Side-chain substitutions in a nanobody designed against RsfS

The target is ribosomal silencing factor RsfS from Chloroflexota.

Target sequence: MLEHINNTTNNSASDAARLTLDVASEKNATDIILMDMRSVCSFTDYFVVATAESRRQMQALVDDIDDTLRKLGTKPNHIEGTTEGGWILLDYVDFIVHVFSPEERDNYQIERYWRNAPVIFKIQ

Starting nanobody, numbered sequentially along the chain: QVQLVESGGGLVQPGRSLRLSCAASGYTFNILLMAWYRQAPGKQRELVASIYGPSIIDYADSVKGRFTISRDNGKNTVYLQMNSLKPEDTAVYYCNVMGDEYWGQGTQVTVSS

Backbone model:
Amino acid sequence: MLEHINNTTNNSASDAARLTLDVASEKNATDIILMDMRSVCSFTDYFVVATAESRRQMQALVDDIDDTLRKLGTKPNHIEGTTEGGWILLDYVDFIVHVFSPEERDNYQIERYWRNAPVIFKIQ
Amino acid sequence: QVQLVESGGGLVQPGRSLRLSCAASGYTFNILLMAWYRQAPGKQRELVASIYGPSIIDYADSVKGRFTISRDNGKNTVYLQMNSLKPEDTAVYYCNVMGDEYWGQGTQVTVSS
Repeated sequence: MLEHINNTTNNSASDAARLTLDVASEKNATDIILMDMRSVCSFTDYFVVATAESRRQMQALVDDIDDTLRKLGTKPNHIEGTTEGGWILLDYVDFIVHVFSPEERDNYQIERYWRNAPVIFKIQ
Repeated sequence: QVQLVESGGGLVQPGRSLRLSCAASGYTFNILLMAWYRQAPGKQRELVASIYGPSIIDYADSVKGRFTISRDNGKNTVYLQMNSLKPEDTAVYYCNVMGDEYWGQGTQVTVSS
């Protein structure tokens, strides 16, 4: 019991990525996935990918992710993109969060591009 | 059909610079990750640099501070600016779209006095 709590804080990238997935679900994002990137790329350990239906929902989700993770001591290295462009990327170094509009989700095809990466969790 | 075409290699003296480029074509979706690898004689192919999106960049320790990766998103072209070249940088350089099994022919870089 206590060991599980302590171990989750010691694997902070996985825990932060999992928390991000939960925040996205609470904000009613769709097509939410957590991918293990460690066997397929060198620049990060995890992807969190989510779809937000509107620009307002996208901005709210990004703000909530940023706020929630900062409260836990996790700051992004870089945030890039715009709600108008339909894609925002939050770079936490050890994991990357992609928030897409539905149209841009289809344009980038993250799952097809990274088809060899294990999907850890998926929420429709 | 997917094609990767590397160019810009050559023979140069130590301390000089080269700029490599790679054009990717035949992909039906937006390319997010482009990378440079190199393979020296008798060694395994190794990652040199990668760029994910416009700004998430990673370098091998042996090239940090000397090499710069960049890309032109409108043309699906990646570049590698190689400064302060050393004999140990001698290799065939390949570009790759990460997550893809296709490789180009590569471009030879030889650093020799």

All structures and effects on binding described here are computational predictions, not measurements.

The first step puts glutamine in place of Ser55 in the binder's CDR2, and predicted affinity is essentially unchanged. Serine hydrogen bonds to target His78 and Glu80, whereas glutamine rests against both, apparently an even trade. The starting design remains the incumbent.

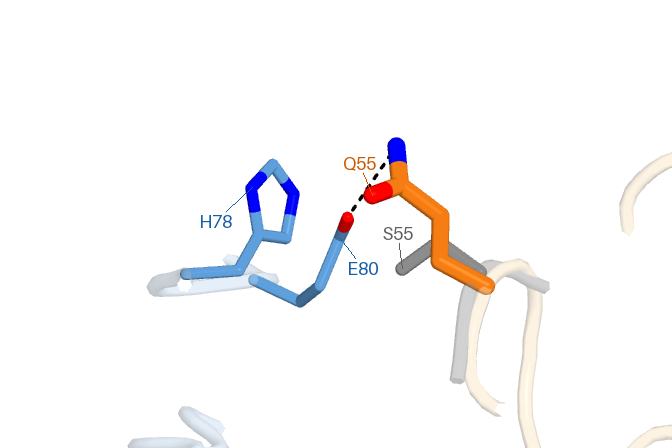
Glutamine in place of binder Ser55 near target His78 and Glu80, with the old side chain gray, the new one orange and target residues blue. Dashes in these pictures mark polar contacts in a single prediction; the discussion ignores those that don't recur across predictions.

With tryptophan in place of Asn30 in CDR1, predicted affinity falls. Asparagine lies against target Tyr108, but the variant cannot be placed reliably on the target, so excess bulk is only a possible explanation. Asparagine stays.

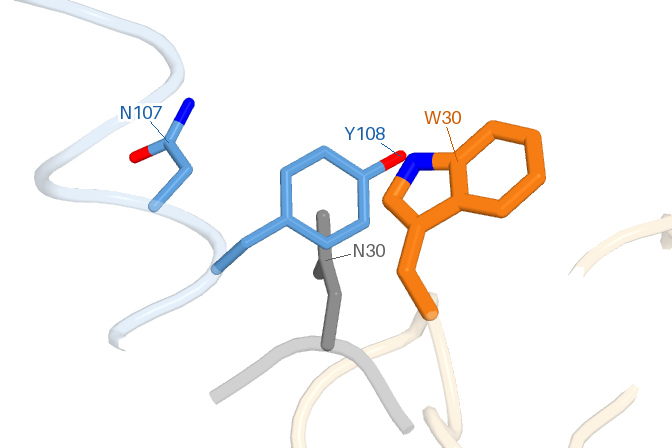
Tryptophan in place of binder Asn30, overlaid on the earlier pose, with target Asn107 and Tyr108.

Tryptophan in place of Phe29 in CDR1, together with asparagine in place of Tyr52 in CDR2, is predicted to weaken binding. Phe29 contacts target Tyr113, while Tyr52 sits among target Phe43, Phe47, Leu89 and Trp114 and hydrogen bonds to His98. Removing a ring from that largely hydrophobic pocket is plausibly costly, but the variant's pose is uncertain and neither substitution is isolated. Both are dropped.

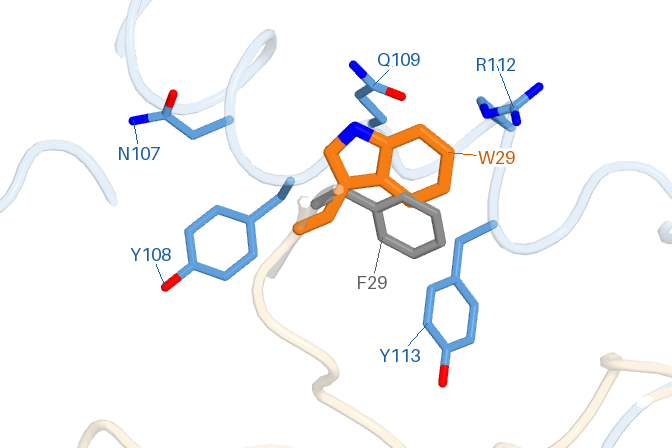
Tryptophan in place of binder Phe29, overlaid on the earlier pose, with target Asn107, Tyr108, Gln109, Arg112 and Tyr113.

The next step combines phenylalanine in place of Leu32 in CDR1, tryptophan in place of Tyr52 and isoleucine in place of Pro54 in CDR2, and predicted affinity falls. In the incumbent, Leu32 meets target Trp87 and Tyr108, and Pro54 meets target Glu80. The larger side chains may crowd the interface, though no dependable pose is available to show this. The incumbent stands.

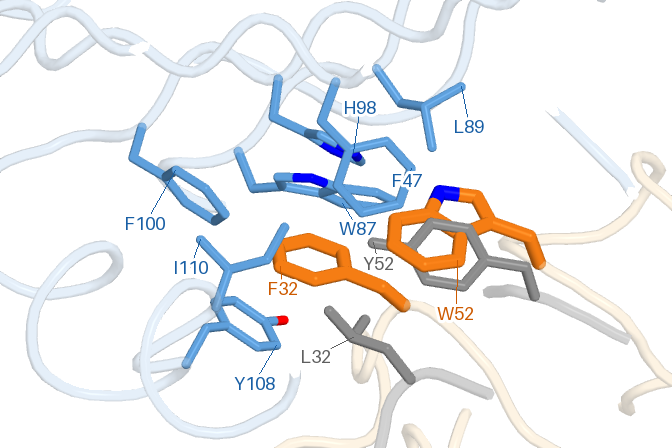
Tryptophan in place of binder Tyr52 and phenylalanine in place of Leu32, among target residues including Phe47, Trp87, His98 and Tyr108.

Proline in place of binder Asn30 is predicted to strengthen binding. It keeps the contact with target Tyr108 and adds the neighboring Asn107. Its compact ring may suit this helical surface while restricting the motion of CDR1. This variant becomes the incumbent.

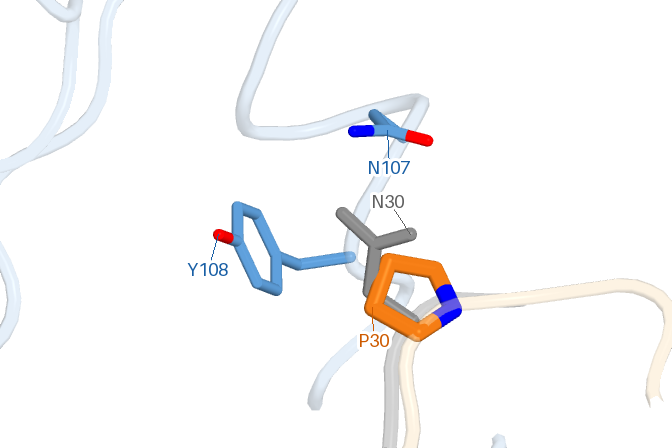
Proline in place of binder Asn30, beside target Asn107 and Tyr108.

With threonine in place of Pro54 and leucine in place of Ile56 in CDR2, predicted affinity rises. Proline only leans on target Glu80, whereas threonine adds backbone and side-chain hydrogen bonds to it. Leucine retains target Asp91 and Ile96 but gives up Phe43 and Leu89, and binder Leu32 loses its contacts with target Tyr113. The new bonds are a plausible source of the gain, although the substitutions are not tested separately. Both are carried forward.

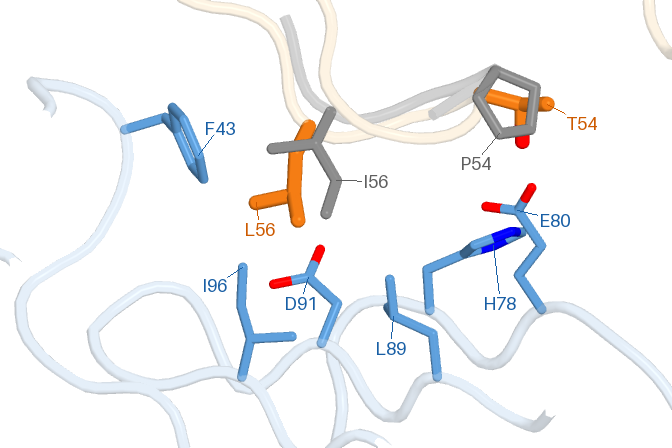
Leucine in place of binder Ile56 and threonine in place of Pro54, with target residues including Phe43, Glu80, Asp91 and Ile96.

Phenylalanine in place of binder Tyr52 is predicted to weaken binding. Without the hydroxyl, the hydrogen bond to target His98 disappears. The ring still touches His98 and Trp114 and reaches Ile110, but leaves target Phe43, Phe47, Leu89 and Ile96 as the binder shifts. The hydroxyl may help set the pose in this sequence, and tyrosine is retained.

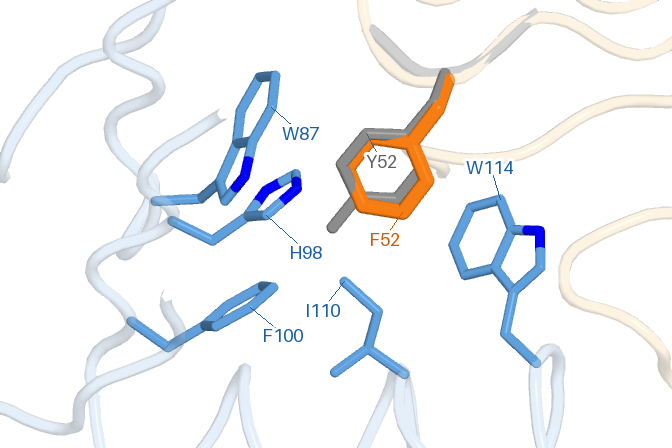
Phenylalanine in place of binder Tyr52, with the old binder overlaid on the new pose, near target Trp87, His98, Phe100, Ile110 and Trp114.

Isoleucine in place of Leu32, phenylalanine in place of Tyr52 and leucine in place of Gly53 enter the binder together, and predicted affinity falls sharply. Isoleucine adds contact with target Tyr113, while phenylalanine again lacks the bond to target His98. Where glycine only grazes target Glu80, leucine presses against Glu80, Trp87 and Leu89, and binder Thr54 loses its backbone bond and packing there. The added bulk may displace a useful polar interaction. None is kept.

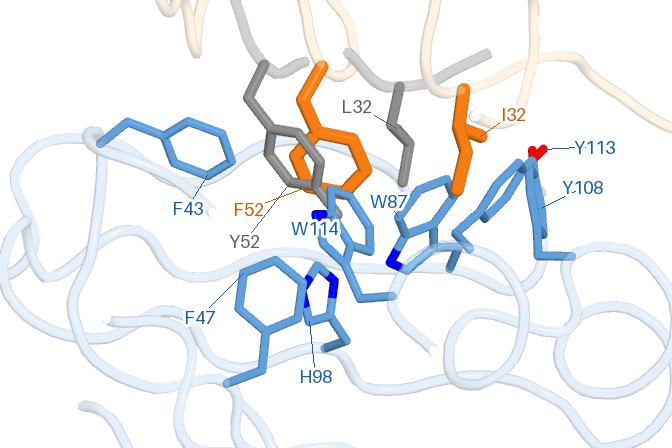
Phenylalanine in place of binder Tyr52 and isoleucine in place of Leu32, with target residues including Trp87, His98, Tyr108 and Tyr113.

Threonine in place of binder Leu32 lowers predicted affinity. The smaller, more polar residue touches target Tyr113 instead of Trp87 and Tyr108. Neighboring CDR1 residues pick up contacts with those two rings, but apparently do not make up for leucine's hydrophobic fit. Leucine stays.

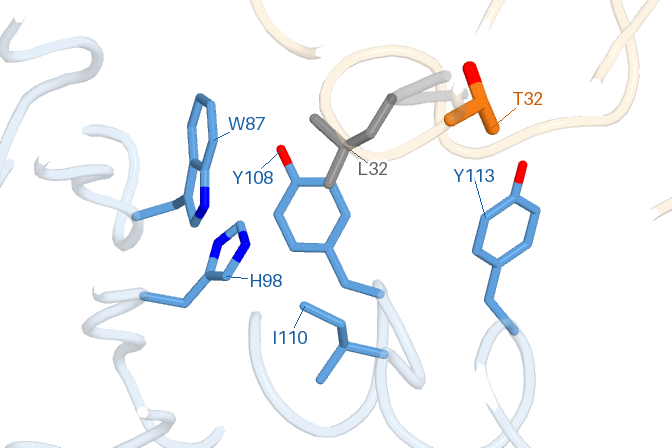
Threonine in place of binder Leu32, with target Trp87, His98, Tyr108, Ile110 and Tyr113.

A step with glutamate in place of Pro30, tyrosine in place of Asp58 in CDR2 and tryptophan in place of Met98 in CDR3 is predicted to weaken binding. Glutamate keeps contact with target Tyr108 and bonds to Asn107 backbone to backbone. Tyrosine forfeits aspartate's hydrogen bond to target Ser42, and tryptophan reaches target Arg112 but loses the backbone bond to Tyr113. These losses may outweigh the gains, and the incumbent is unchanged.

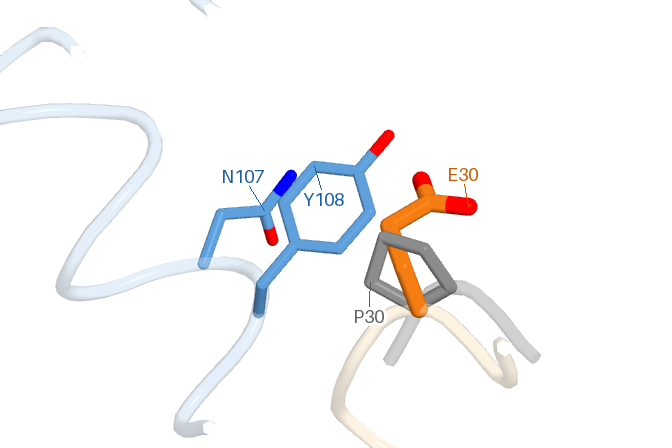
Glutamate in place of binder Pro30, beside target Asn107 and Tyr108.

With leucine in place of Phe29, valine in place of Ser50 in CDR2 and leucine in place of Val97 in CDR3, predicted affinity falls steeply. Binder position 29 leaves target Tyr113 and merely brushes Asn107, which binder Pro30 no longer contacts. Positions 50 and 97 have little target contact before or after, so any effect of theirs may arise within the nanobody. All three are discarded.

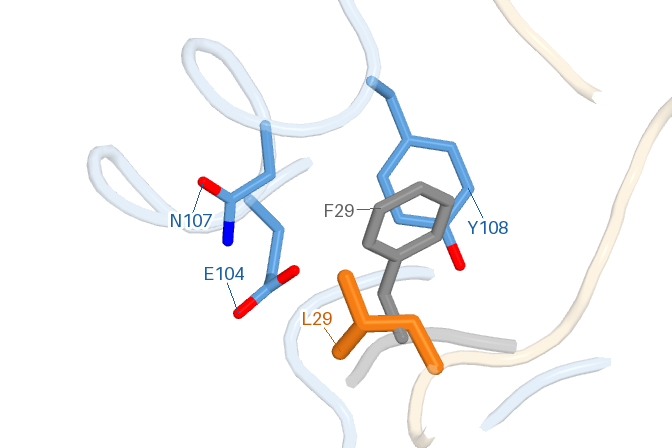
Leucine in place of binder Phe29, with the old binder overlaid on the new pose, near target Glu104, Asn107 and Tyr108.

Tryptophan in place of Leu33 in CDR1, asparagine in place of Ser50 and tryptophan in place of Ser55 are together predicted to weaken binding greatly. Trp33 extends from target Phe43 to Tyr113 and Trp114, and Asn50 hardly reaches the target. Trp55 keeps target His78, adds Glu80 and Leu89, and hydrogen bonds to Asp91. However, binder Tyr52 loses target Leu89, and binder Thr54 loses its backbone bond and packing with target Glu80. The new contacts seem to come at the expense of better ones, and the incumbent stands.

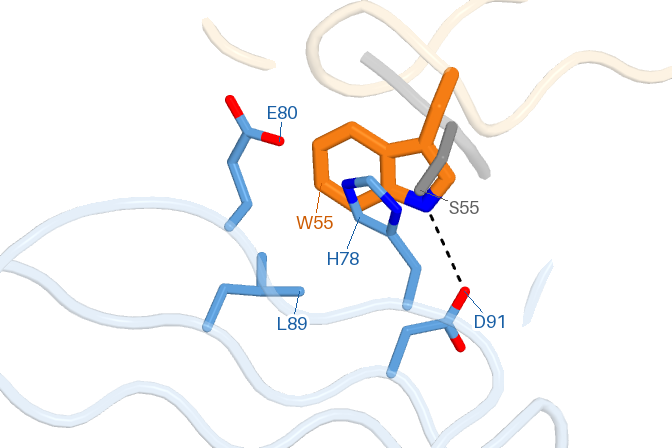
Tryptophan in place of binder Ser55, with target His78, Glu80, Leu89 and Asp91.

With arginine in place of binder Phe29, phenylalanine in place of Tyr52 and threonine in place of Ser55, predicted affinity rises. Position 29 leaves target Tyr113 to contact Asn107 and form salt bridges with Glu103 and Glu104. Phe52 sits among target Leu89, His98, Ile110 and Trp114, and Thr55 preserves the contact with target His78. Because phenylalanine alone is unfavorable, its partners presumably compensate, most plausibly through arginine's pairing with the acidic helix, though neither is isolated. All three pass into the incumbent.

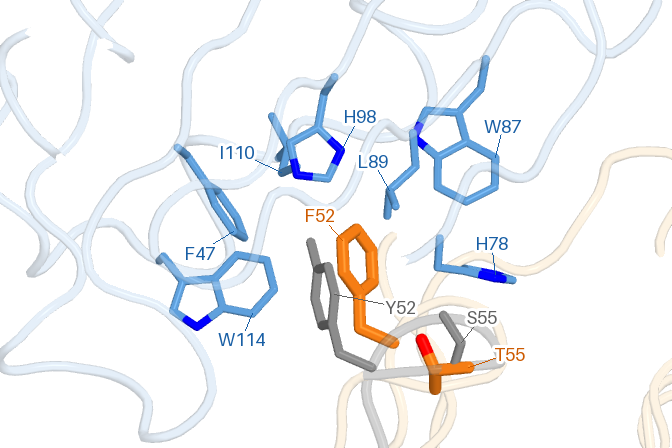
Phenylalanine in place of binder Tyr52 and threonine in place of Ser55, with target residues including His78, Leu89, His98, Ile110 and Trp114.

Arginine in place of Pro30, alanine in place of Ile31 and aspartate in place of Leu32, all in CDR1, are predicted to weaken binding. Arginine loses proline's backbone bond with target Tyr108, and position 31 has no consistent contact either way. Aspartate hydrogen bonds to target Tyr108 but loses Phe100, and a charge among aromatic rings is probably costly. Binder Arg29 also loses its salt bridge to target Glu103. The variant is set aside.

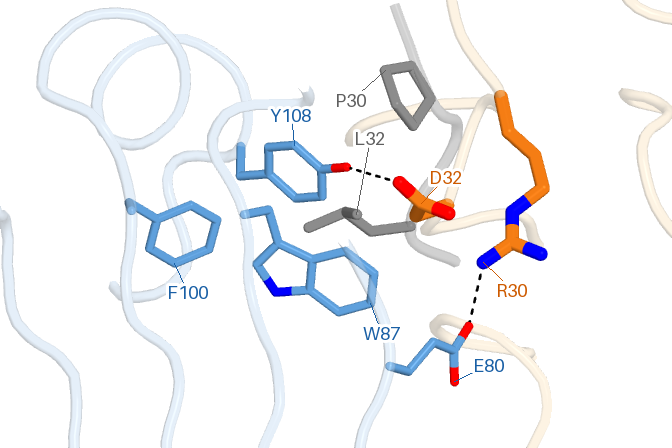
Aspartate in place of binder Leu32 and arginine in place of Pro30, with target Glu80, Trp87, Phe100 and Tyr108.

With lysine in place of Gly99 in CDR3, predicted affinity falls. Glycine only skims target Tyr108, whereas lysine lies along Asn107 and hydrogen bonds to it. These added contacts do not explain the result. Glycine is retained.

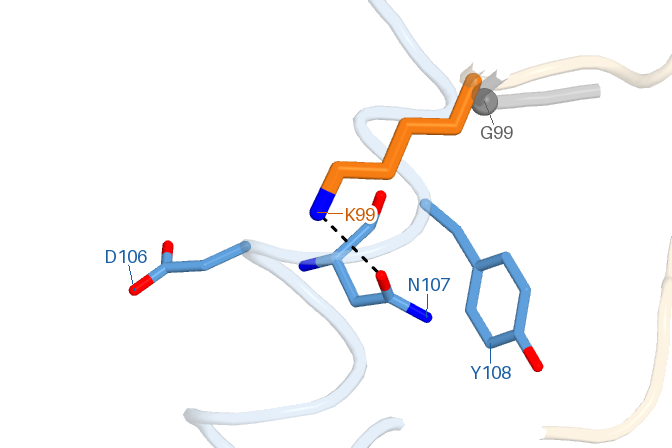
Lysine in place of binder Gly99, near target Asp106, Asn107 and Tyr108.

Leucine in place of binder Thr54 leaves predicted affinity about level. The backbone bond and packing with target Glu80 survive, while the side-chain bond disappears, as does a bond from framework Tyr37 to target Tyr113. This suggests that threonine's hydroxyl matters less than the backbone interaction. The incumbent keeps threonine.

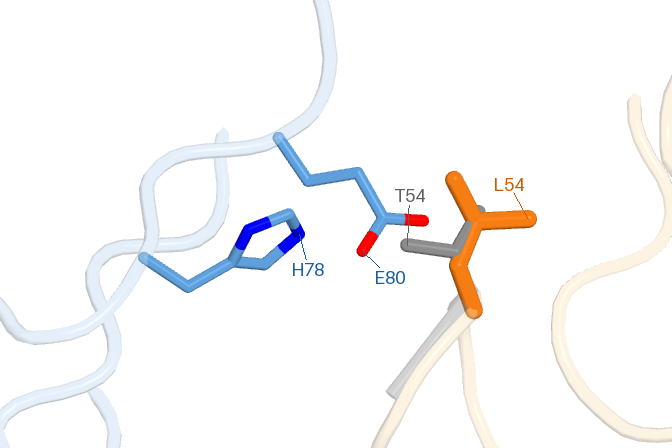
Leucine in place of binder Thr54, beside target His78 and Glu80.

The best design overall carries Arg29, Pro30, Phe52, Thr54, Thr55 and Leu56. Its predicted affinity is far above that of the starting nanobody, and its interface is modelled with moderate confidence.

Final sequence: QVQLVESGGGLVQPGRSLRLSCAASGYTRPILLMAWYRQAPGKQRELVASIFGTTLIDYADSVKGRFTISRDNGKNTVYLQMNSLKPEDTAVYYCNVMGDEYWGQGTQVTVSS

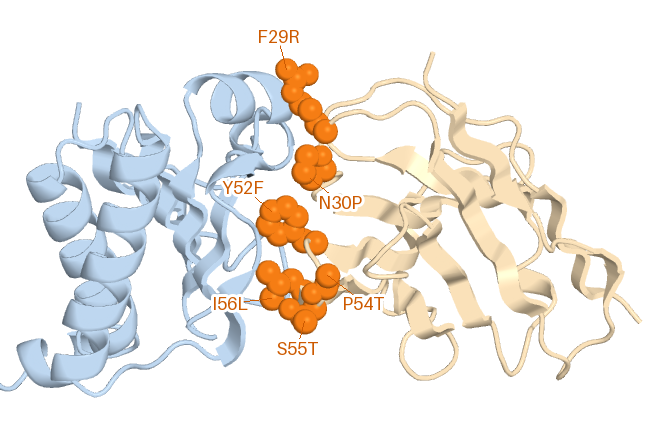
The final complex, with the target pale blue, the binder pale orange and side chains that differ from the start as orange spheres.

Against RsfS, the predictions favor a hydrophobic center with polar contacts around it. At the center, binder Leu32 covers target Trp87, Phe100 and Tyr108, and binder Leu33 and Met98 meet target Tyr113 and Trp114. Binder position 52 sets an aromatic ring beside target His98, with tyrosine preferred in the direct comparison and phenylalanine accepted alongside Arg29 and Thr55. Around this center, the favored binder has a positive residue at 29 facing target Glu103 and Glu104, proline at 30, and a residue at 54 whose backbone can bond to target Glu80. It also keeps an aliphatic side chain at 56, Asp58 against target Ser42 and Glu101 paired with target Arg112.

The predictions disfavor polar residues at binder position 32, tryptophan at 30 and lysine at 99. On the less direct evidence of combined substitutions, they also disfavor bulky hydrophobic residues at 53 or 55 that disturb the backbone bond to target Glu80, even when they add contacts of their own.